Substitutions in a nanobody modelled against a Leuconostoc ATP-binding cassette protein

The target is an ATP-binding cassette domain-containing protein from Leuconostoc: MPDGFISVPQFTELLSDSMQNNIVFGRDLDEQRYRELIDMLALTDIANKDGKIAIEKLSGGQKQRIALARALYQMPQVLFLDEAFSALDTQLATKILNYVAAMTDLTVVLVTHQANQLPKNFSIFELANHQLGRVG

The starting binder is a nanobody, numbered sequentially like the target: EVKLVESGGGLVQPGGSLRLSCAASGSISSYHIMGWYRQTPGKQRDLVADINKYGKTNYGDSVKGRFTISRDNTKNTVYLQMNSLKPEDTAVYYCYGFKNVDDEYWGQGTQVTVSS

In silico complex, binder last:
């Protein structure tokens, strides 16, 4: 993908590695940015372990939060979320979207079945009969 | 456990000003978002303004240019300065705090009424 475009799929494969390596993902460590993301996404307890994360013990919502942290760590200009909140309840997803909308000049494209929970600054489009129409 | 307490609501004439305060019982420096929502009977709470821990602000379209949000981490307080008030601004105003995805907090609300 070109610089500044990051896509988060519905199911993201995590590494059998530390939380830090899963989020930093081969880039330079910015300790403040890393700490901010794990604090905001409530990943601090997992991130404090010295060893590899136990992927099989993570909830689907925890996996999705780690995947989102990985994407946000890269500071994208455009973030594409393809059902990335499917394992999170609607209230939690709304909180994350409000935070993301408030923090950056980030463009977010979200594919979801739960459009009624989106922040007000989202333009809502419905795909019907292979056509895209604005509905809000 | 954190408590948010609003103050500064009341009755004001159109064109007037009010300043709302939201005092937190603990440190707000760790809150990623602090803000204000408002609600009229029979409607959902609408975003009025929020401010992140680094000072970036976001405003609802109907209040841009008239309302200003600020936070004072040393006083653990968030302010909403409301100028050029209109009857449409009449609502219960709620203070909101977002610490992380597991921890959000709401105040009890304060009534603002704009009427001649």
């Amino acid at each position: 993908m070109p610089d500044g475009f990051i896509s988060v799929p519905q199911f993201t494969e995590l590494l059998s590695d530390s939380m830090q390596n899963n989020i930093v993902f081969g880039r330079d460590l910015d300790e403040q940015r890393y700490r901010e993301l794990i604090d905001m996404l409530a990943l601090t307890d997992i991130a404090n372990k010295d060893g590899k994360i136990a992927i099989e013990k993570l909830s689907g919502g925890q996996k999705q939060r780690i995947a989102l942290a990985r994407a946000l760590y890269q500071m994208p200009q455009v973030l594409f979320l393809d059902e990335a909140f499917s394992a999170l309840d609607t209230q939690l997803a709304t909180k994350i979207l409000n935070y993301v909308a408030a923090m950056t000049d980030l463009t977010v494209v979200l594919v979801t079945h739960q459009a009624n929970q989106l922040p007000k600054n989202f333009s809502i489009f419905e795909l019907a009969n292979h056509q895209l129409g604005r509905v809000g | 456990e954190v408590k948010l307490v609003e103050s500064g609501g009341g009755l004001v004439q159109p064109g007037g000003s009010l300043r709302l305060s939201c005092a937190a019982s603990g440190s707000i420096s760790s809150y990623h978002i602090m803000g204000w929502y408002r609600q009229t009977p029979g409607k959902q709470r609408d975003l009025v303004a929020d401010i992140n821990k680094y000072g970036k602000t976001n405003y609802g379209d109907s209040v841009k240019g008239r309302f200003t949000i600020s936070r004072d981490n040393t006083k653990n307080t968030v302010y909403l300065q409301m100028n050029s008030l209109k009857p449409e601004d009449t609502a219960v105003y709620y203070c909101y705090g977002f610490k992380n995805v597991d921890d959000e907090y709401w105040g009890q609300g304060t009534q603002v009424t704009v009427s001649s």

All structures and binding changes are computed predictions, not measurements.

The first variant carries H32I in CDR1. H32 has no assignable contacts, because the starting binder cannot be placed reliably on the target. Predicted binding under H32I is impaired. The variant cannot be placed either, so no contact explains the decline, and H32 stays.

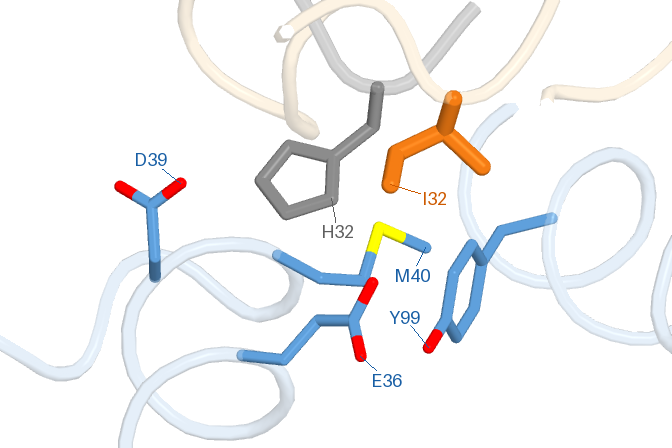
H32I near target E36, D39, M40 and Y99, with the old side chain gray, the new one orange and target residues blue. Throughout, dashed lines are the polar contacts of just the one model drawn; the discussion ignores those that don't recur across predictions.

I33V+D50E changes a CDR1 and a CDR2 residue of the same unplaced binder. The modelled interface is plausibly more stable, and this variant becomes the running best. A defined binding mode emerges, with binder V33 against target Y99, while E50 has no consistent partner. The comparison does not separate their contributions.

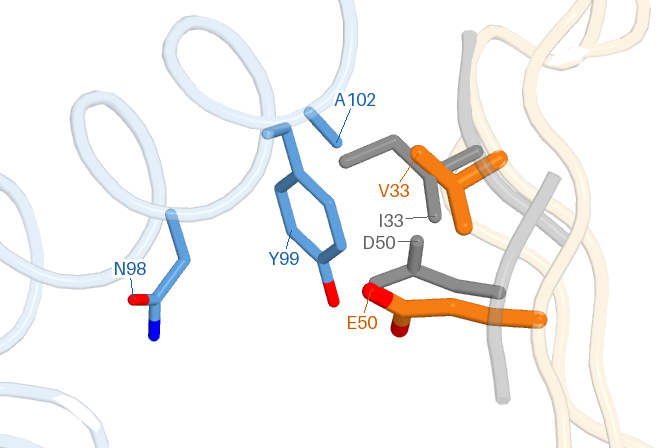
I33V+D50E near target N98, Y99 and A102.

V101F+D102Q alters CDR3. Binder V101 forms a backbone hydrogen bond with target M40 and rests against L41, L92 and I96, while binder D102 touches target A42 and forms a salt bridge with R65. In predicted binding, the variant is a large step backward from the running best. Its position on the target becomes uncertain. Phenylalanine may overfill the hydrophobic site and glutamine removes the charge facing R65, so either could be responsible.

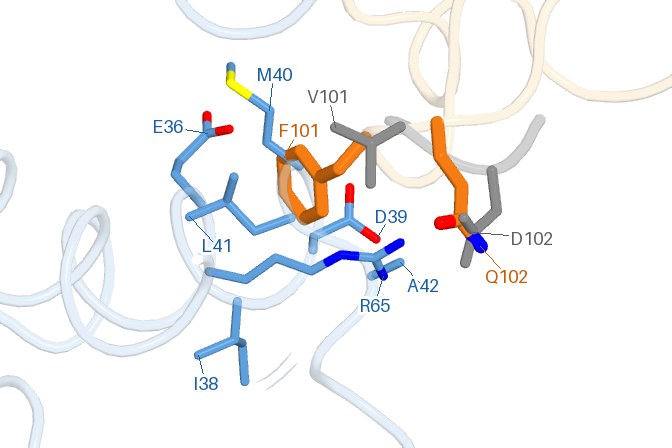
V101F+D102Q laid onto the earlier pose, near target M40, L41, A42 and R65.

Y96S+F98E replaces two CDR3 aromatics: Y96, which has no lasting target contact, and F98, which lies against target Y99. Modelling suggests that the binder loses much of its affinity. No dependable arrangement remains. Glutamate is probably a poor substitute for a ring at this nonpolar contact, and losing Y96 could also unsettle the nanobody itself.

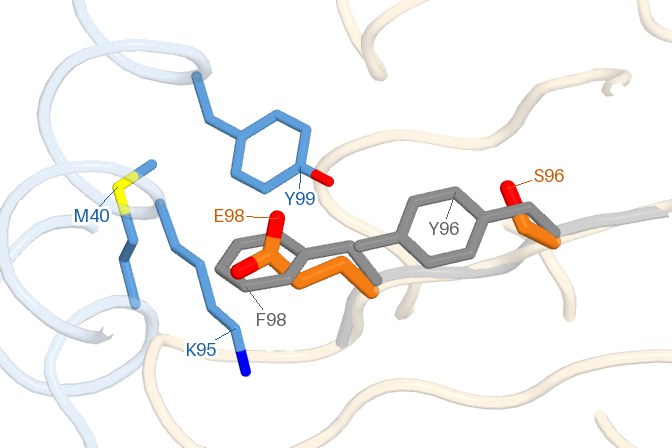
Y96S+F98E laid onto the earlier pose, near target M40, K95 and Y99.

H32Y+V33K changes CDR1, where H32 contacts target D39 and M40, and V33 contacts target Y99. The variant is predicted to bind far less strongly than the running best. It has no settled orientation. Both side chains grow and lysine adds a charge, so crowding or burial of that charge is a possible cause.

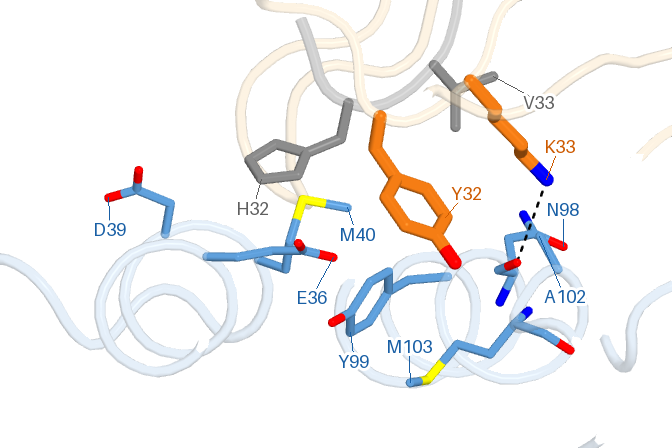
H32Y+V33K near target D39, M40 and Y99.

N52T replaces a CDR2 asparagine that hydrogen-bonds to the backbone of target A102. The model suggests that the substitution has little effect on recognition, and the running best is unchanged. Binder T52 leans on target Y99 instead, and this packing may offset the lost hydrogen bond.

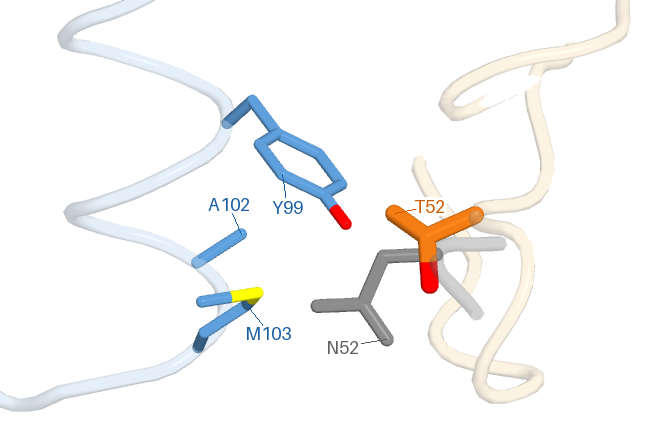
N52T near target Y99, A102 and M103.

N100S shortens a CDR3 residue that rests on target M40. Predicted binding is impaired, and N100 is retained. The complex is no longer well defined. In this sequence context, the smaller serine may give too little support against M40.

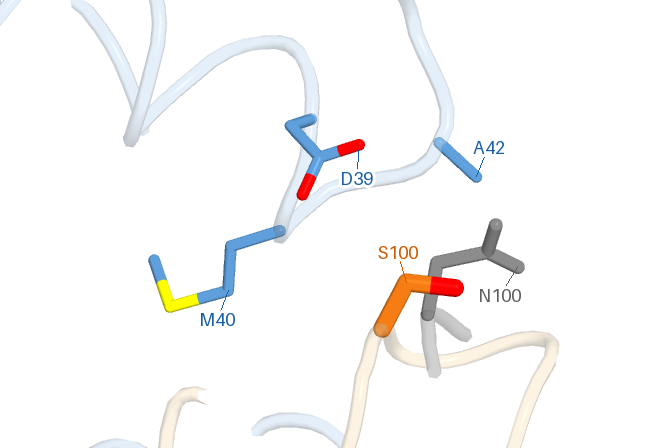
N100S near target D39, M40 and A42.

V101I adds a methylene group to the CDR3 residue that bonds to the backbone of target M40 and contacts L41, L92 and I96. The modelled interface is plausibly more stable, and I101 is carried forward. Isoleucine keeps those interactions and also reaches target R65, L88 and A93, probably filling the hydrophobic site more completely while preserving valine's branched shape. Elsewhere, binder F98 moves from target Y99 to I96, binder N52 settles against Y99, and binder E104 loses contact with target K95.

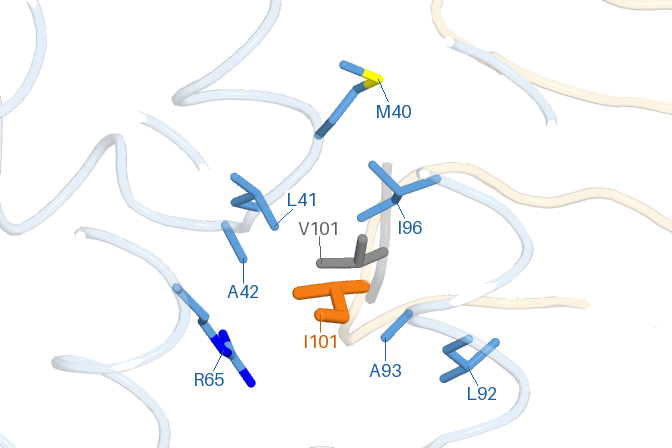
V101I near target M40, L41, R65, L92, A93 and I96.

Y54R+N100Y+I101T spans CDR2 and CDR3. Binder Y54 hydrogen-bonds to target E36 and touches M103, binder N100 lies on target M40, and I101 occupies the hydrophobic site. In predicted binding, the variant falls far behind the running best. No reliable placement is found. A threonine hydroxyl among target L41, L92 and I96 is a plausible liability, although the bulky Y100 or the loss of the Y54 ring could matter as much.

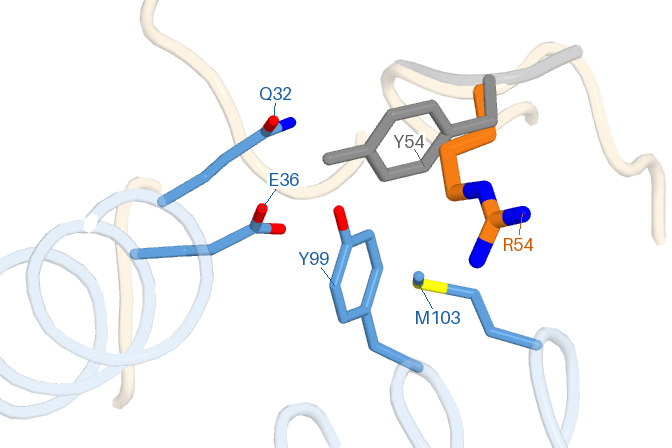
Y54R, from the triple variant laid onto the earlier pose, near target Q32, E36 and M103.

K56I+K99G+E104F replaces three charged binder residues. K56 in CDR2 grazes target A102, while in CDR3, K99 grazes target D39 and E104 contacts target L92. Modelling suggests a large loss of affinity, and the binding mode dissolves. The modest original contacts do not readily explain this, but glycine may loosen CDR3, and phenylalanine removes an acid near target K95.

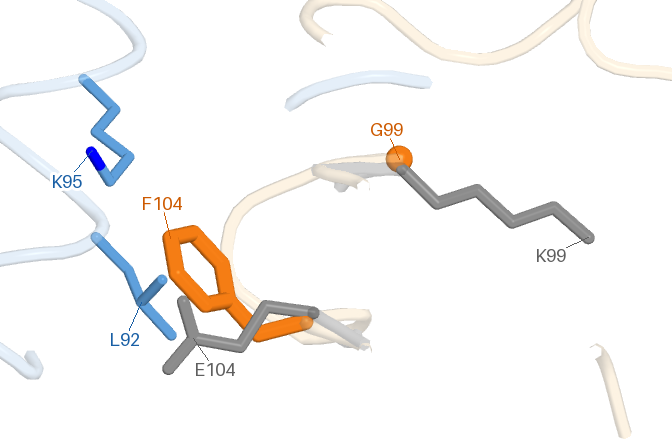
K99G and E104F, from the triple variant laid onto the earlier pose, near target L92 and K95.

V33T+N52D alters two binder residues that both lie against target Y99. The variant is expected to bind much less strongly than the running best. It cannot be positioned with confidence. Both substitutions roughly preserve shape, which points to polarity: a new hydroxyl and a new negative charge may be costly to bury against the aromatic ring.

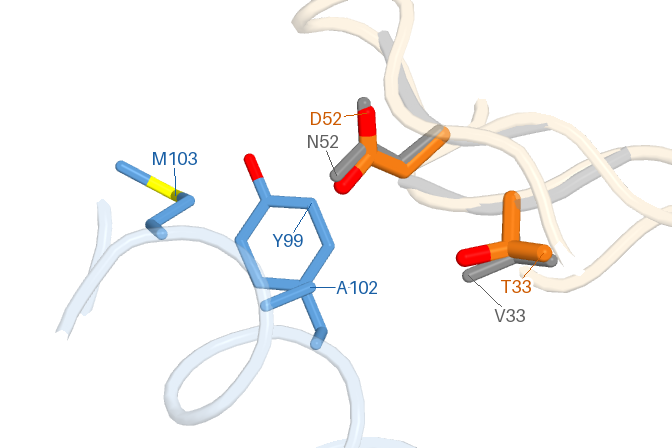
V33T+N52D laid onto the earlier pose, near target Y99, A102 and M103.

E50D restores the starting residue at a CDR2 position with no persistent target contact. The model suggests that this severely hinders recognition, and the complex loses its defined arrangement. This single reversion shows that the prediction depends on E50, although its contacts do not show why. The longer side chain may support the neighbouring loops or bring its charge closer to target K95.

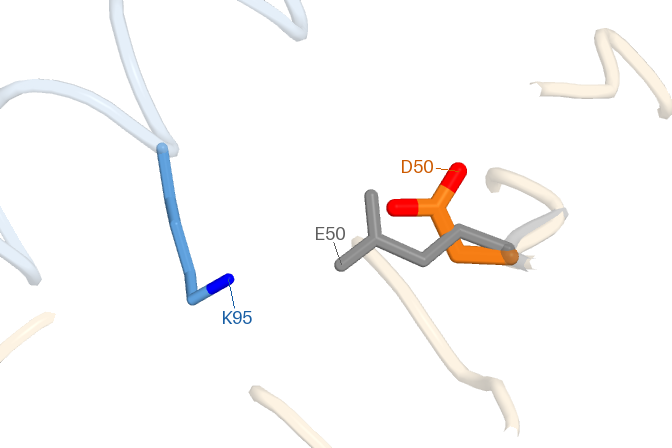
E50D laid onto the earlier pose, near target K95.

N52P+K53R+F98L changes binder N52 and K53, both against target Y99, and binder F98, which covers target L92, K95 and I96. Predicted binding is impaired. P52 now touches target A102, R53 only brushes E36, and L98 shifts to M40. The salt bridge from binder D102 to target R65 and the hydrogen bond from binder Y54 to target E36 disappear. Binder H32, Y54 and K56 form new hydrogen bonds to target E36, Q32 and A102, respectively, but these apparently fail to compensate for the lost packing and charge pairing.

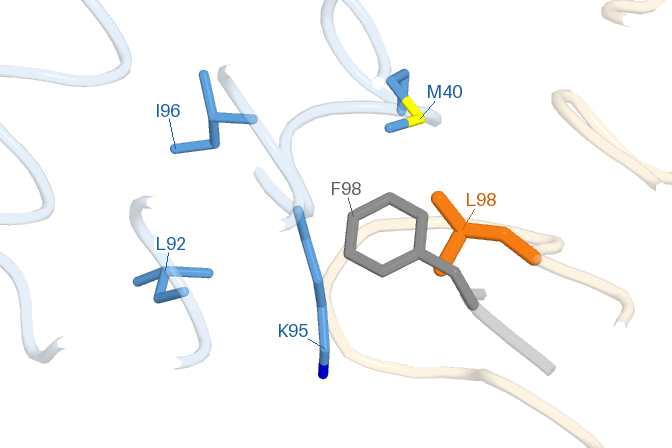
F98L, from the triple variant, near target M40, L92, K95 and I96.

Y54R+D102V replaces the binder tyrosine that contacts target E36 and M103, and the aspartate that touches target A42 and pairs with R65. The modelled interface is plausibly far less stable. The binder has no clear placement, even though arginine could in principle pair with E36. Both variants lacking an acid at binder position 102 fare badly, as do both containing R54, but neither change is tested alone.

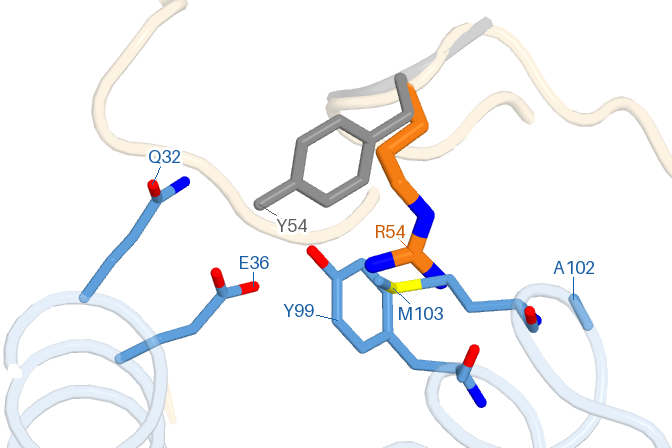
Y54R, from the double variant laid onto the earlier pose, near target Q32, E36 and M103.

N52P+K56R+D102E changes binder N52 on target Y99, binder K56 at the edge of target A102, and binder D102 opposite target R65. In predicted binding, the variant improves on the running best and replaces it. P52 stays on Y99, and E102 keeps both the salt bridge and the contact with target A42. R56 packs against target A102 and hydrogen-bonds to the backbone of A101 and A102, while binder H32 takes over the hydrogen bond to target E36 from Y54. Better engagement of this helix end may explain the gain, though no substitution is isolated.

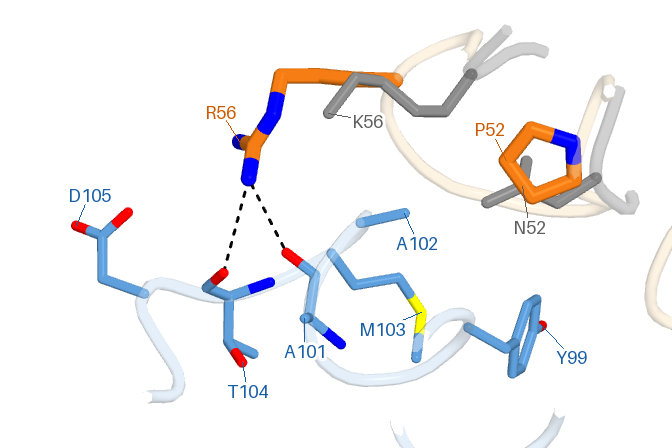
N52P and K56R, from the triple variant, near target Y99, A101, A102 and M103.

V33L+P52N+I101V alters binder V33 and P52, both on target Y99, and binder I101, which here contacts target L41, R65, A93 and I96. Modelling suggests that the binder loses affinity. L33 remains on Y99, but N52 only skims target A102 and M103, and V101 keeps its site without reaching A93. Binder K53 leaves Y99, and a salt bridge that binder E50 makes with target K95 in the running best is lost. Binder Y54 regains its bond to target E36, but reduced coverage of Y99 and the smaller valine probably outweigh it.

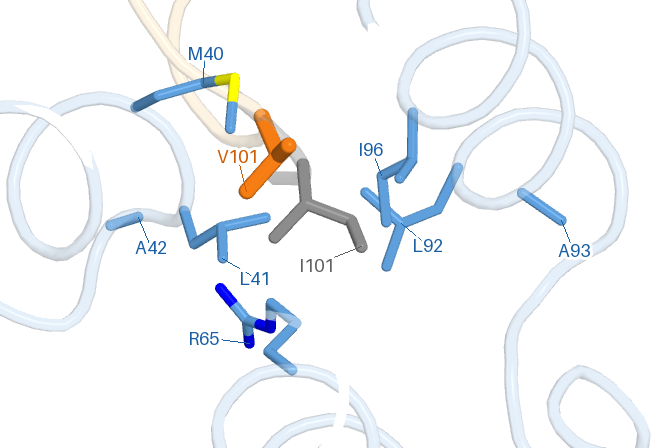
I101V, from the triple variant, near target M40, L41, L92, A93 and I96.

F98W+N100S+E104D reworks CDR3, where F98 contacts target L92, K95 and I96, N100 contacts M40, and E104 contacts L92. The variant is predicted to bind more strongly and becomes the running best. W98 spans target M40, K95 and Y99, S100 touches M40 and A42, and D104 forms a salt bridge with K95. Binder K53 gains a salt bridge and Y54 a hydrogen bond to target E36, while binder H32, Y37 and D46 lose polar links to target E36, K95 and K120, respectively. N100S was unfavorable alone in an earlier background, so its partners may either accommodate it or mask its cost.

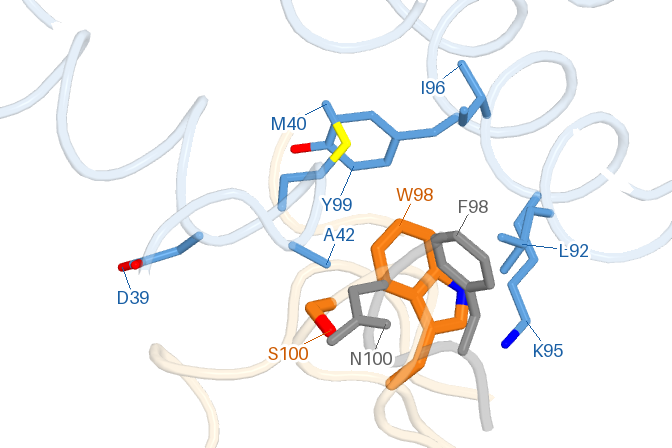
F98W and N100S, from the triple variant, near target M40, A42, K95 and Y99.

P52N+R56K+W98F restores three starting residues. Binder P52 lies on target Y99, R56 bonds to the backbone of target A102 and M103 and touches T104, and W98 bridges target M40, K95 and Y99. The model suggests that the substitutions greatly hinder recognition. The binder remains positioned, with N52 bonded to the backbone of target A102 and K56 to that of A101 and M103. However, N52 leaves Y99, F98 does not reach K95, and binder D61 loses a salt bridge with target K120. Binder S100 and I101 also lose contact with target A42 and K95, respectively. The new hydrogen bonds seem a poor exchange for these interactions.

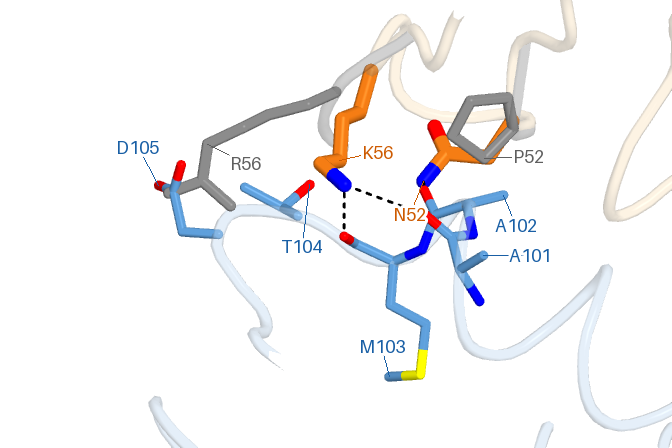
P52N and R56K near target A101, A102, M103 and T104, with the old binder laid onto the new pose.

The best design overall carries I33V+D50E+N52P+K56R+F98W+N100S+V101I+D102E+E104D. Its predicted binding is far better than that of the starting binder, although the interface is modelled with only moderate confidence. Its sequence is: EVKLVESGGGLVQPGGSLRLSCAASGSISSYHVMGWYRQTPGKQRDLVAEIPKYGRTNYGDSVKGRFTISRDNTKNTVYLQMNSLKPEDTAVYYCYGWKSIEDDYWGQGTQVTVSS

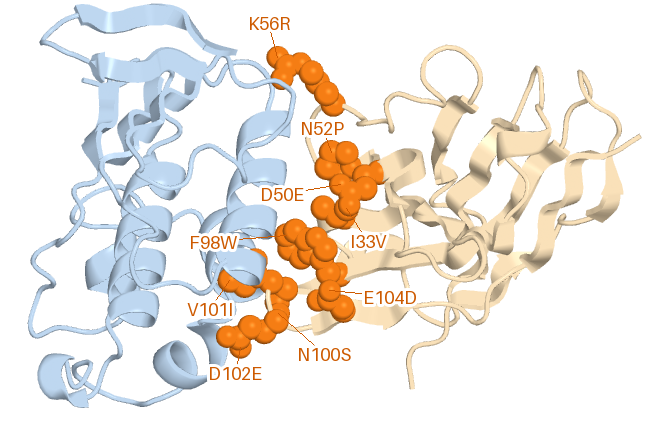
The final complex, with the target pale blue, the binder pale orange and side chains that differ from the start as orange spheres.

Against this target, the predictions favor nonpolar packing on neighbouring helices, surrounded by complementary charges. Binder position 101 favors isoleucine, which fits among target L41, L92 and I96 while its backbone bonds to M40. Target M40 and Y99 are best covered by a large aromatic at binder position 98, with H32 alongside and the compact, nonpolar V33 and P52 against Y99. Around this core, the favored binder residues are acids at 102 and 104 for target R65 and K95, K53 and Y54 for target E36, and R56 for the target backbone at A102 and M103. Glutamate is strongly preferred to aspartate at binder position 50, even without a consistent contact.

The predictions disfavor variants that add polarity at binder positions 33, 98 or 101, put aspartate at 52 or phenylalanine at 101, replace H32 or Y54, or remove the acid at 102. Most of these preferences are inferred from combined substitutions, and the evidence from single substitutions is clearest for E50 and I101.